Researcher: The target is chaperone modulatory protein CbpM from Betaproteobacteria: MRTPNQRHSHEEWEHTTEEVDLKIVQLAVMCNIRLLEPGVINRVLDNDTSLCHSDHQGAFEQLRGMVFLHYEIQKRLAGELGAADAAEVVARVRQHLLVRVGTQLGTPR

The starting antibody Fv, numbered sequentially along its heavy (HC) and light (LC) chains, is: VH: QVQLQQSGPELVRPGASVKISCKASGYNFINGAINWVKQRPGQGLEWIGWIFPLRGATKYNEKFKGKATLTVDKSSSTAFMQLSSLTSEDSAVYFCATAVNLYSEYWGQGTTVTVSS VL: DIVMTQAAFSNPVTLGTSASISCRSSKSIEEDDIYNDLYWYLQRPGQSPQLLIYRISKRASGVPDRFSGSGSGTDFALRISRVEAEDVGVYYCGQDDYASLTFGTGTKLELK

Computed backbone of the complex, before any changes:
């Protein structure tokens, strides 16, 4: 008897997340937004347009959409792992995002 | 403009199955989950489950496991819910809903299912 | 499992005055947690639910500023200043907790 449920590979979800994160980094650079600053990700999700110059509001809309998609993906992954592991998943995702954005925006010296 | 258009009312007999559709337009269908919600006459809202079109992943309220089955067709941007082994307790209005961002949420118009002998 | 508790009826109000609707959650909710969120919905007679408030206190797109949400921990309220006839309906709180959605039982707003 065939089971209707098919489990998604964590590697496939993580790969999809990586593609989304790379676009987020690109859009954050275009908007001159420091996602590493505390609360900034939430302000993006809350549509705080003051974060981005008026000339780049189209990129800001895309950034907001991609950040929303990133967390929708992670929410579904947390749903598969159970609520008990959700804080650890959230922490890993947040740290990964912050490291990649910081690397892109950082200046060596 | 975002719109969720649901299929029309269903009058069905006990023991049958029904499949309700929810056609999405005006946004990228893979960006958010489609939630399904039940409302019996004169009663509150009851979450059935969600389906995430990106990978077809689902989660069900335990009360509806075995009763409801959620699927999507990405090529037509349409979500489906099948209700099986219908009883009078399944007579309700069924809604689909999606969030496209944190501050905007869209609901279908509802599909009335009437299970009658 | 999460339980969202509401009284079935509000105290009746006069048009142009304010109303307050309470919701108690069995699980704590914090405003800065995007995975565990508190919503308010209005369902007018014969209509689909409409999102009013997300993240405890933030108004959804197009919602008038006479609607405000407040609360913390497990106790939350929706306040409606200057109640209008179109505000009549059933108000639901909702909690989204890591991919599970739970609705309150609903509170019917009544006019005097």
């Amino acid at each position: 008897m065939r089971t209707p449920n098919q489990r998604h590979s964590h590697e496939e979800w993580e790969h999809t997340t990586e593609e989304v994160d790379l676009k987020i980094v690109q859009l954050a650079v275009m908007c001159n937004i420091r996602l590493l600053e505390p609360g900034v990700i939430n302000r993006v999700l809350d549509n705080d347009t003051s974060l981005c110059h008026s000339d780049h509001q189209g990129a800001f809309e895309q950034l907001r959409g991609m950040v929303f998609l990133h967390y929708e993906i992670q929410k579904r992954l947390a749903g598969e792992l159970g609520a008990a592991d959700a804080a650890e998943v959230v922490a890993r995702v947040r740290q990964h995002l912050l490291v990649r954005v910081g690397t892109q925006l950082g200046t060596p010296r | 403009q975002v719109q969720l258009q649901q299929s029309g009312p269903e009058l069905v007999r006990p023991g049958a199955s029904v499949k309700i559709s929810c056609k999405a337009s005006g946004y990228n269908f893979i960006n958010g989950a489609i939630n399904w919600v039940k409302q019996r006459p004169g009663q509150g809202l009851e979450w059935i489950g969600w389906i995430f079109p990106l990978r077809g992943a689902t989660k069900y309220n335990e009360k509806f496991k075995g009763k409801a089955t959620l699927t999507v067709d990405k090529s037509s941007s349409t979500a489906f819910m099948q209700l099986s082994s219908l009883t009078s307790e399944d007579s309700a209005v069924y809604f689909c809903a999606t969030a496209v961002n944190l501050y905007s949420e869209y609901w279908g118009q509802g599909t009335t299912v009437t299970v009658s002998s | 499992d999460i339980v969202m508790t509401q009284a079935a009826f509000s105290n009746p109000v006069t048009l142009g005055t304010s109303a307050s609707i309470s919701c108690r959650s069995s699980k704590s909710i914090e405003e800065d947690d995007i995975y565990n969120d508190l919503y308010w919905y209005l369902q007018r007679p014969g209509q689909s639910p409409q999102l009013l408030i997300y993240r405890i206190s933030k108004r959804a797109s197009g919602v008038p500023d006479r609607f405000s949400g407040s609360g913390s921990g497990t106790d939350f309220a929706l306040r409606i200043s200057r109640v209008e006839a179109e505000d009549v309906g059933v108000y639901y709180c909702g909690q989204d907790d890591y991919a599970s959605l739970t609705f309150g039982t609903g509170t019917k707003l009544e006019l005097k």

Modeller: All structures and outcomes here are computed predictions, not measurements.

Researcher: Does HC Asn31→Tyr make this a better or a worse binder?

Modeller: A better one, by prediction, and it becomes the running best. The asparagine only grazes the target's Phe68, Leu69 and Glu72. Tyrosine lies against target Lys23, Met66 and Leu69 and hydrogen-bonds to Lys23. Its ring probably suits this largely nonpolar patch, with the hydroxyl serving the polar edge.

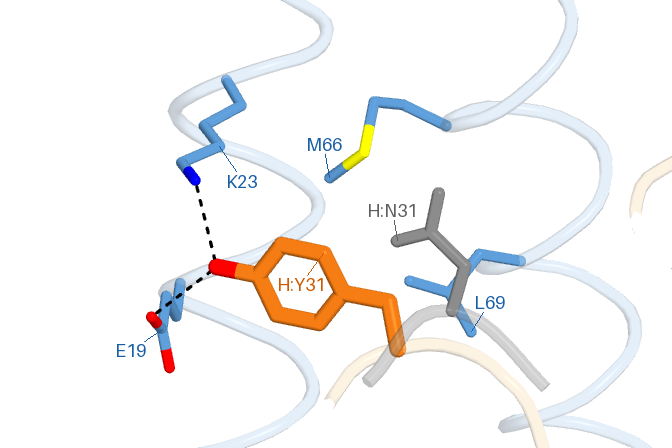
HC Asn31→Tyr near target Lys23, Met66 and Leu69, with the old binder laid onto the new pose, the old side chain gray, the new one orange and target residues blue. In every panel, a dashed line is a polar contact in that particular model; only those that persist from model to model count as bonds in the text.

Researcher: Would HC Tyr31→Ile + HC Leu54→Ile + LC Asp96→Asn bind better or worse than the running best?

Modeller: About the same in the predictions, so the running best stays. HC Ile31 trades the tyrosine's contacts for target Phe68, HC Ile54 keeps target Thr16 and adds Leu69, and neutral LC Asn96 loses the salt bridge to target Lys75. Gains and losses may cancel.

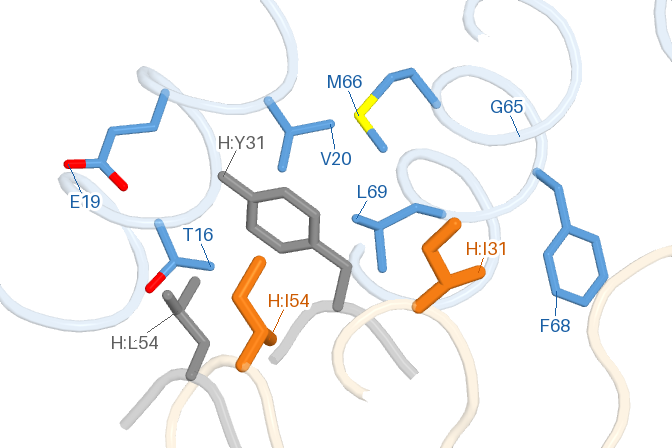
HC Tyr31→Ile and HC Leu54→Ile near target Thr16, Phe68 and Leu69.

Researcher: What is the verdict on HC Asn35→Arg: a help, a hindrance, or neither?

Modeller: A large predicted hindrance. The asparagine, at the end of the first HC loop, just brushes target Arg76, and the variant has no reliable pose. A long, positive side chain may be both crowded and repelled there.

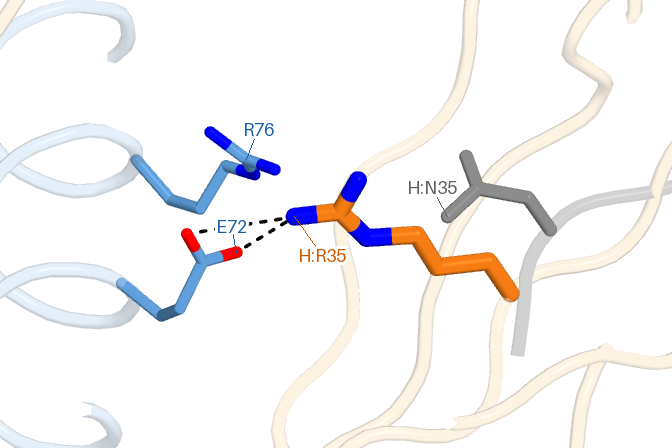
HC Asn35→Arg near target Glu72 and Arg76.

Researcher: Is the binder better or worse with HC Tyr31→Ala?

Modeller: Far worse, as modelled, with no dependable placement on the target. A methyl group presumably cannot cover target Met66 and Leu69 as tyrosine does, or reach Phe68 as isoleucine does, so some bulk seems needed here.

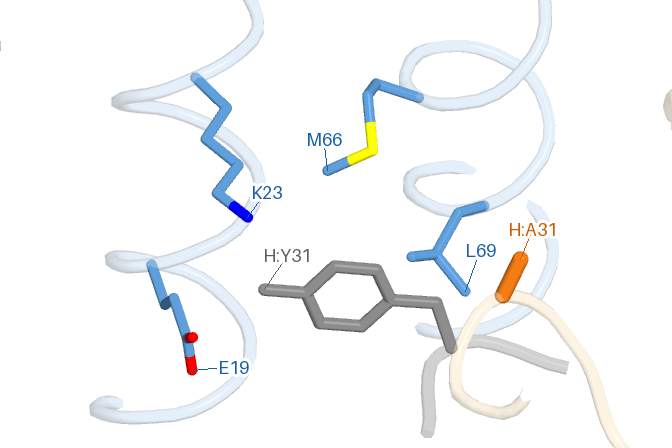
HC Tyr31→Ala near target Lys23, Met66 and Leu69, with the variant laid onto the earlier pose.

Researcher: How does HC Asn35→Trp compare with the running best?

Modeller: It is predicted to bind far worse, and its pose is uncertain. Tryptophan is neutral yet fares like arginine, which suggests that limited room near target Arg76 matters more than charge.

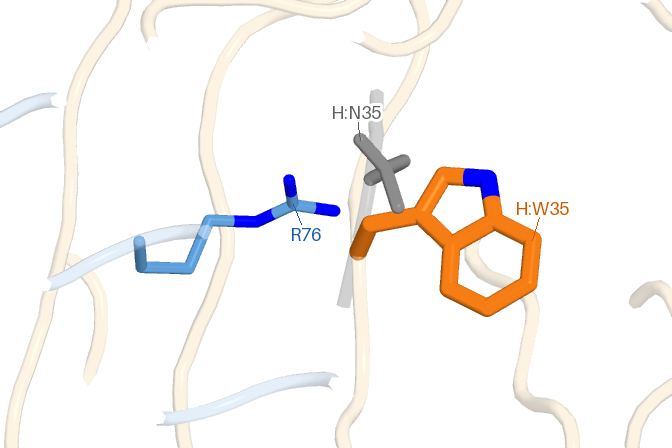
HC Asn35→Trp near target Arg76.

Researcher: Does HC Arg55→Gln + HC Tyr103→Leu + LC Ala99→Trp help or hinder?

Modeller: It hinders greatly in the predictions, leaving no trustworthy pose. In the running best, HC Arg55 hydrogen-bonds to target Thr16 and HC Tyr103 to target Arg64, while little LC Ala99 sits against target Lys75 and Arg76. Lost polar contacts or added bulk could be responsible.

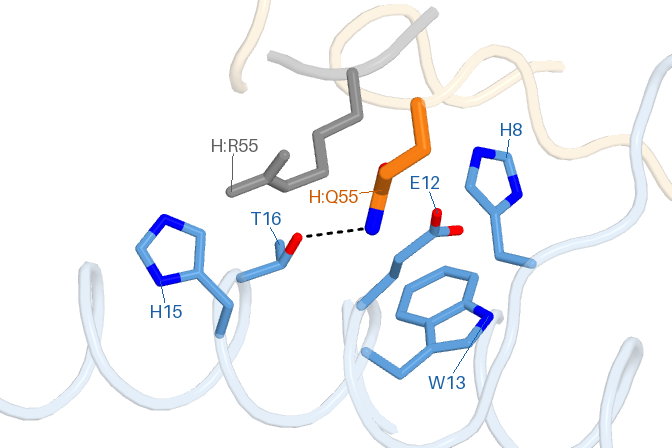
HC Arg55→Gln near target Glu12, Trp13 and Thr16.

Researcher: Does HC Asn101→Leu give a better or a worse binder?

Modeller: A better predicted binder, and the new running best. In the third HC loop, asparagine hardly reaches target Phe68, whereas leucine rests against it, a natural nonpolar pairing. The pose also shifts: the HC Ala33 backbone gains a hydrogen bond to target Glu72, and LC Asp96 loses its salt bridge to target Lys75. The benefit may therefore extend beyond the local contact.

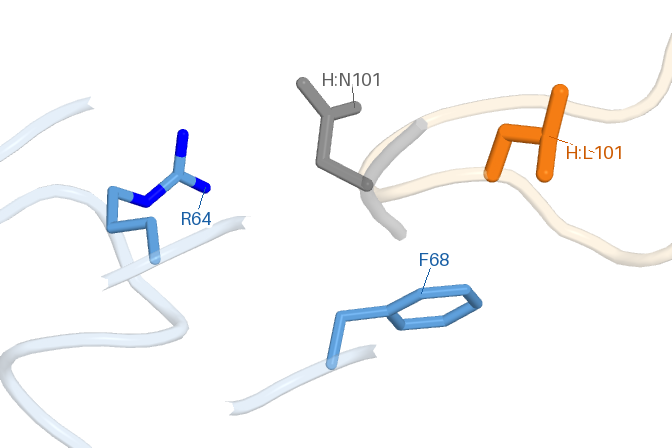
HC Asn101→Leu near target Arg64 and Phe68.

Researcher: Would HC Ala57→Ser bind better or worse than that?

Modeller: Worse, by prediction. Alanine, in the second HC loop, sits against target Trp13, while serine only skims Trp13 and Glu80. The aromatic surface probably prefers a plain methyl to a hydroxyl that must shed water.

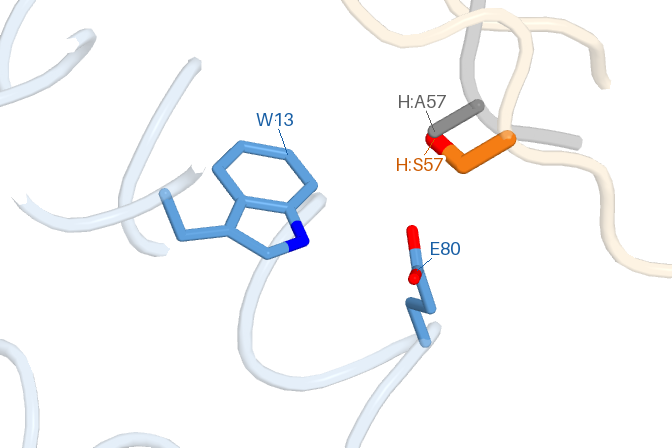
HC Ala57→Ser near target Trp13 and Glu80.

Researcher: Is LC Ile34→Pro a help, a hindrance, or neither?

Modeller: A large hindrance to predicted binding. Isoleucine only grazes target Gln74 and Lys75, and proline still grazes Lys75, so local contacts explain little. Elsewhere, HC Ala33 loses its bond to target Glu72 and HC Phe52 leaves target Arg76, although HC Arg55 gains hydrogen bonds. Proline may reshape the first LC loop and disturb the wider fit.

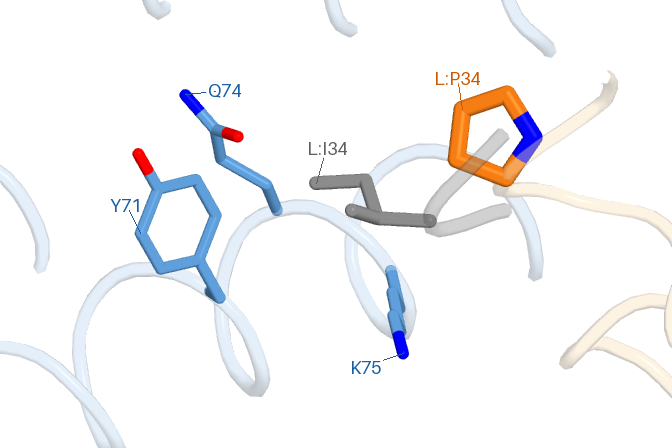
LC Ile34→Pro near target Tyr71, Gln74 and Lys75.

Researcher: Is the binder better or worse with HC Gly32→Asn + HC Phe52→Trp + HC Arg55→Ser + HC Ala57→Val?

Modeller: Far worse, as computed, with no reliable pose. HC Phe52 normally nestles among target Trp13, Leu69, Glu72, Ile73 and Arg76. Enlarging it, along with HC Gly32 near target Glu72 and HC Ala57 beside Trp13, may overfill the site. Serine also cannot keep HC Arg55's salt bridge to target Glu12. No single cause is isolated.

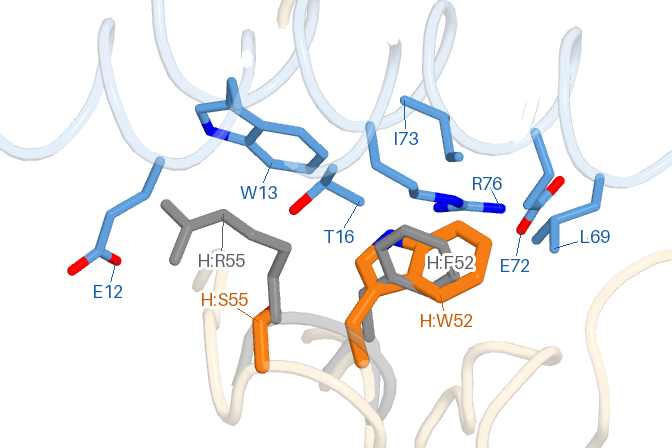
HC Phe52→Trp and HC Arg55→Ser near target Glu12, Trp13 and Ile73, with the variant laid onto the earlier pose.

Researcher: How does HC Ile30→Pro + HC Gly32→Pro + LC Tyr35→Phe compare with the running best?

Modeller: It is expected to bind far worse, and its placement is unresolved. The original HC residues only brush target Leu69 and Glu72, so the prolines may act by distorting their loop. LC Tyr35, which lies along target Gln74 and Lys75, loses its hydroxyl, with an effect that cannot be separated.

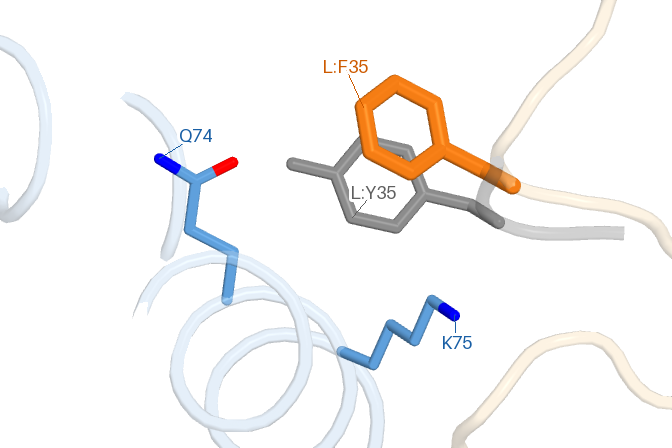
LC Tyr35→Phe near target Gln74 and Lys75, with the variant laid onto the earlier pose.

Researcher: What is the verdict on HC Ala33→Ser + HC Phe52→Val + HC Leu101→Pro + HC Leu102→Arg?

Modeller: A large predicted hindrance, without a credible pose. Valine removes the ring beside target Trp13 and Ile73, both leucines against target Phe68 are replaced, and serine adds polarity where HC Ala33 meets target Arg76. Lost nonpolar packing is a plausible shared cause.

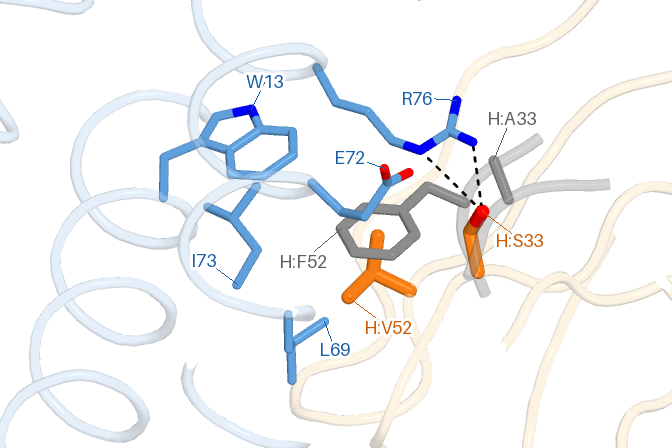
HC Phe52→Val and HC Ala33→Ser near target Trp13, Glu72, Ile73 and Arg76.

Researcher: Does HC Lys59→Glu + HC Tyr103→Ser + LC Tyr35→Asp + LC Tyr98→Arg make a better or a worse binder?

Modeller: A far worse one by prediction, with no settled pose. HC Lys59 normally hydrogen-bonds to the target's Gly79 backbone, HC Tyr103 skims target Arg64, and the LC tyrosines lie along target Gln74 to Arg76. So many rings and charges change together that the cause is unclear.

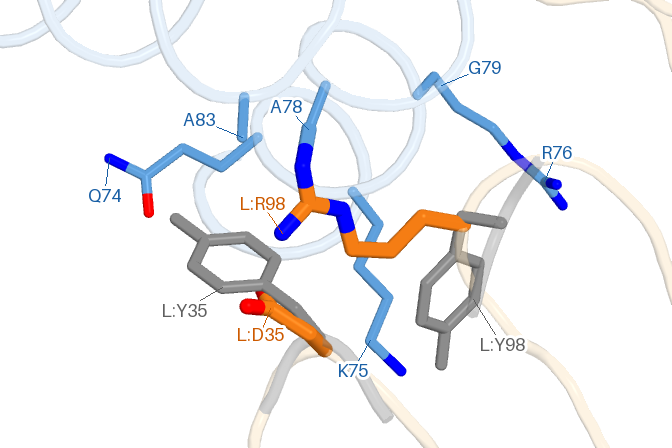
LC Tyr98→Arg and LC Tyr35→Asp near target Gln74, Lys75 and Arg76.

Researcher: Would LC Tyr35→Leu bind better or worse than the running best?

Modeller: Worse, as modelled. Leucine keeps target Gln74 and Lys75 and even adds Tyr71, so local contacts don't explain the drop. Others rearrange, with HC Leu54 leaving target Ile73 and LC Tyr98 leaving target Arg76. The tyrosine may help seat the whole binder.

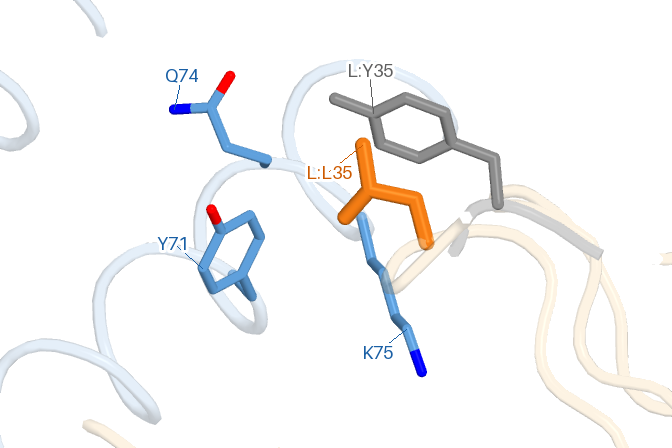
LC Tyr35→Leu near target Tyr71, Gln74 and Lys75.

Researcher: Does HC Trp50→Gln + HC Lys59→Ser + HC Tyr103→Asp help or hinder?

Modeller: It helps in the predictions and becomes the running best. Tryptophan lies against target Arg76 and Gly79, while glutamine keeps Arg76 and hydrogen-bonds to Glu72. Serine swaps lysine's bond to the target's Gly79 backbone for one to Glu80. HC Asp103 has no steady contact, where tyrosine had only a faint one with target Arg64.

The pose shifts too, giving HC Arg55 a salt bridge to target Glu19 and costing HC Ala33 its bond to Glu72. Smaller polar side chains may suit this charged surface, but the credit belongs to the set.

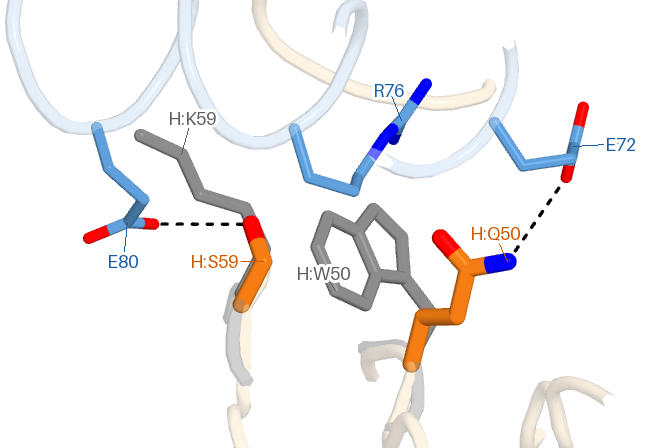
HC Trp50→Gln and HC Lys59→Ser near target Glu72, Arg76 and Glu80, with the old binder laid onto the new pose.

Researcher: Is the binder better or worse with HC Thr58→Ser + HC Leu101→Phe + HC Leu102→Pro + LC Tyr98→Arg?

Modeller: Better, as computed, and all are carried forward. HC Leu101 by now rests against target Arg64, and the broader phenylalanine covers Glu61, Arg64 and Gly65. HC Pro102 keeps target Leu45 and Phe68, and HC Ser58 remains peripheral. LC Arg98 moves from the tyrosine's contacts, target Ala78 and Gly79, to Lys75 and a backbone hydrogen bond with Arg76.

Salt bridges also appear from HC Asp103 to target Arg64 and from LC Lys58 to target Asp46. No substitution is isolated, but LC Arg98, earlier part of a much poorer variant, is evidently tolerated in this company.

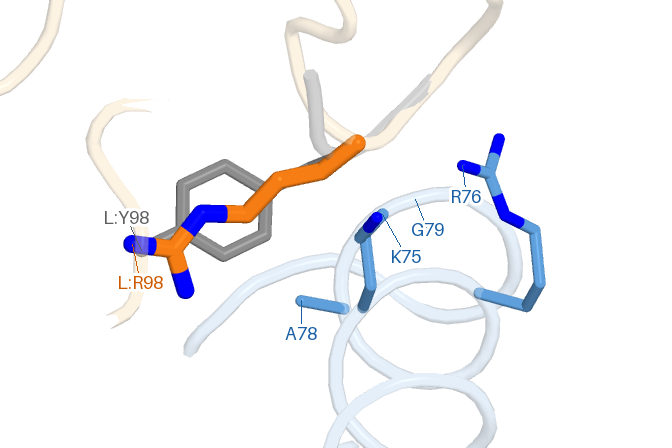
LC Tyr98→Arg near target Lys75, Arg76, Ala78 and Gly79.

Researcher: How does HC Pro102→Ile compare with the running best?

Modeller: Predicted binding is about the same, so proline stays. Both sit against target Leu45 and Phe68, suggesting that nonpolar contact matters more here than exact shape.

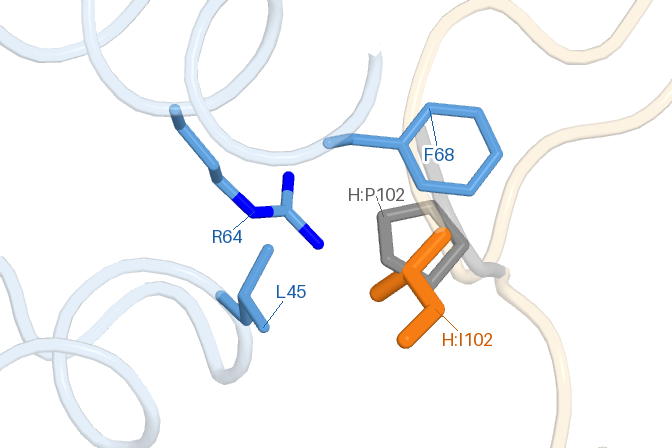
HC Pro102→Ile near target Leu45, Arg64 and Phe68.

Researcher: Which design is best overall?

Modeller: The one with HC Asn31→Tyr + HC Trp50→Gln + HC Thr58→Ser + HC Lys59→Ser + HC Asn101→Phe + HC Leu102→Pro + HC Tyr103→Asp + LC Tyr98→Arg. It has a confidently modelled interface and is predicted to bind far better than the start: VH: QVQLQQSGPELVRPGASVKISCKASGYNFIYGAINWVKQRPGQGLEWIGQIFPLRGASSYNEKFKGKATLTVDKSSSTAFMQLSSLTSEDSAVYFCATAVFPDSEYWGQGTTVTVSS VL: DIVMTQAAFSNPVTLGTSASISCRSSKSIEEDDIYNDLYWYLQRPGQSPQLLIYRISKRASGVPDRFSGSGSGTDFALRISRVEAEDVGVYYCGQDDRASLTFGTGTKLELK

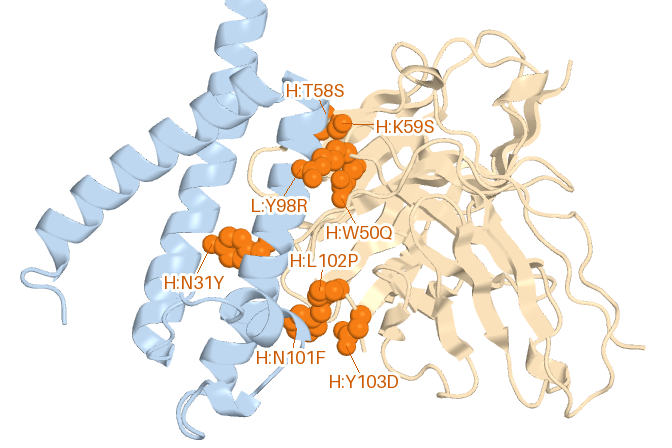
The whole final complex, with the target pale blue, the binder pale orange and side chains that differ from the start as orange spheres.

Researcher: What does this target want from a binder?

Modeller: The predictions favor nonpolar cover for its exposed helical surfaces: HC Tyr31 over target Met66 and Leu69, HC Phe52 among Trp13, Leu69 and Ile73, small HC Ala57 against Trp13, a large nonpolar residue at HC 101 near Arg64, and proline or isoleucine at HC 102 against Leu45 and Phe68. They also favor keeping LC Tyr35 along target Tyr71 and Lys75.

Around these, they favor polar partners, though the evidence comes from combined substitutions and modelled contacts. HC Gln50 hydrogen-bonds to target Glu72 and Arg76, and HC Ser59 to Glu80. HC Arg55 and LC Lys58 pair with target Glu19 and Asp46, while HC Asp103, LC Asp37 and LC Asp96 meet target Arg64, Lys75 and Arg76.

They disfavor bulk at HC 35, alanine at HC 31, serine at HC 57, proline at LC 34 and leucine at LC 35. More tentatively, they argue against prolines in the first HC loop and against replacing HC Phe52 or HC Arg55.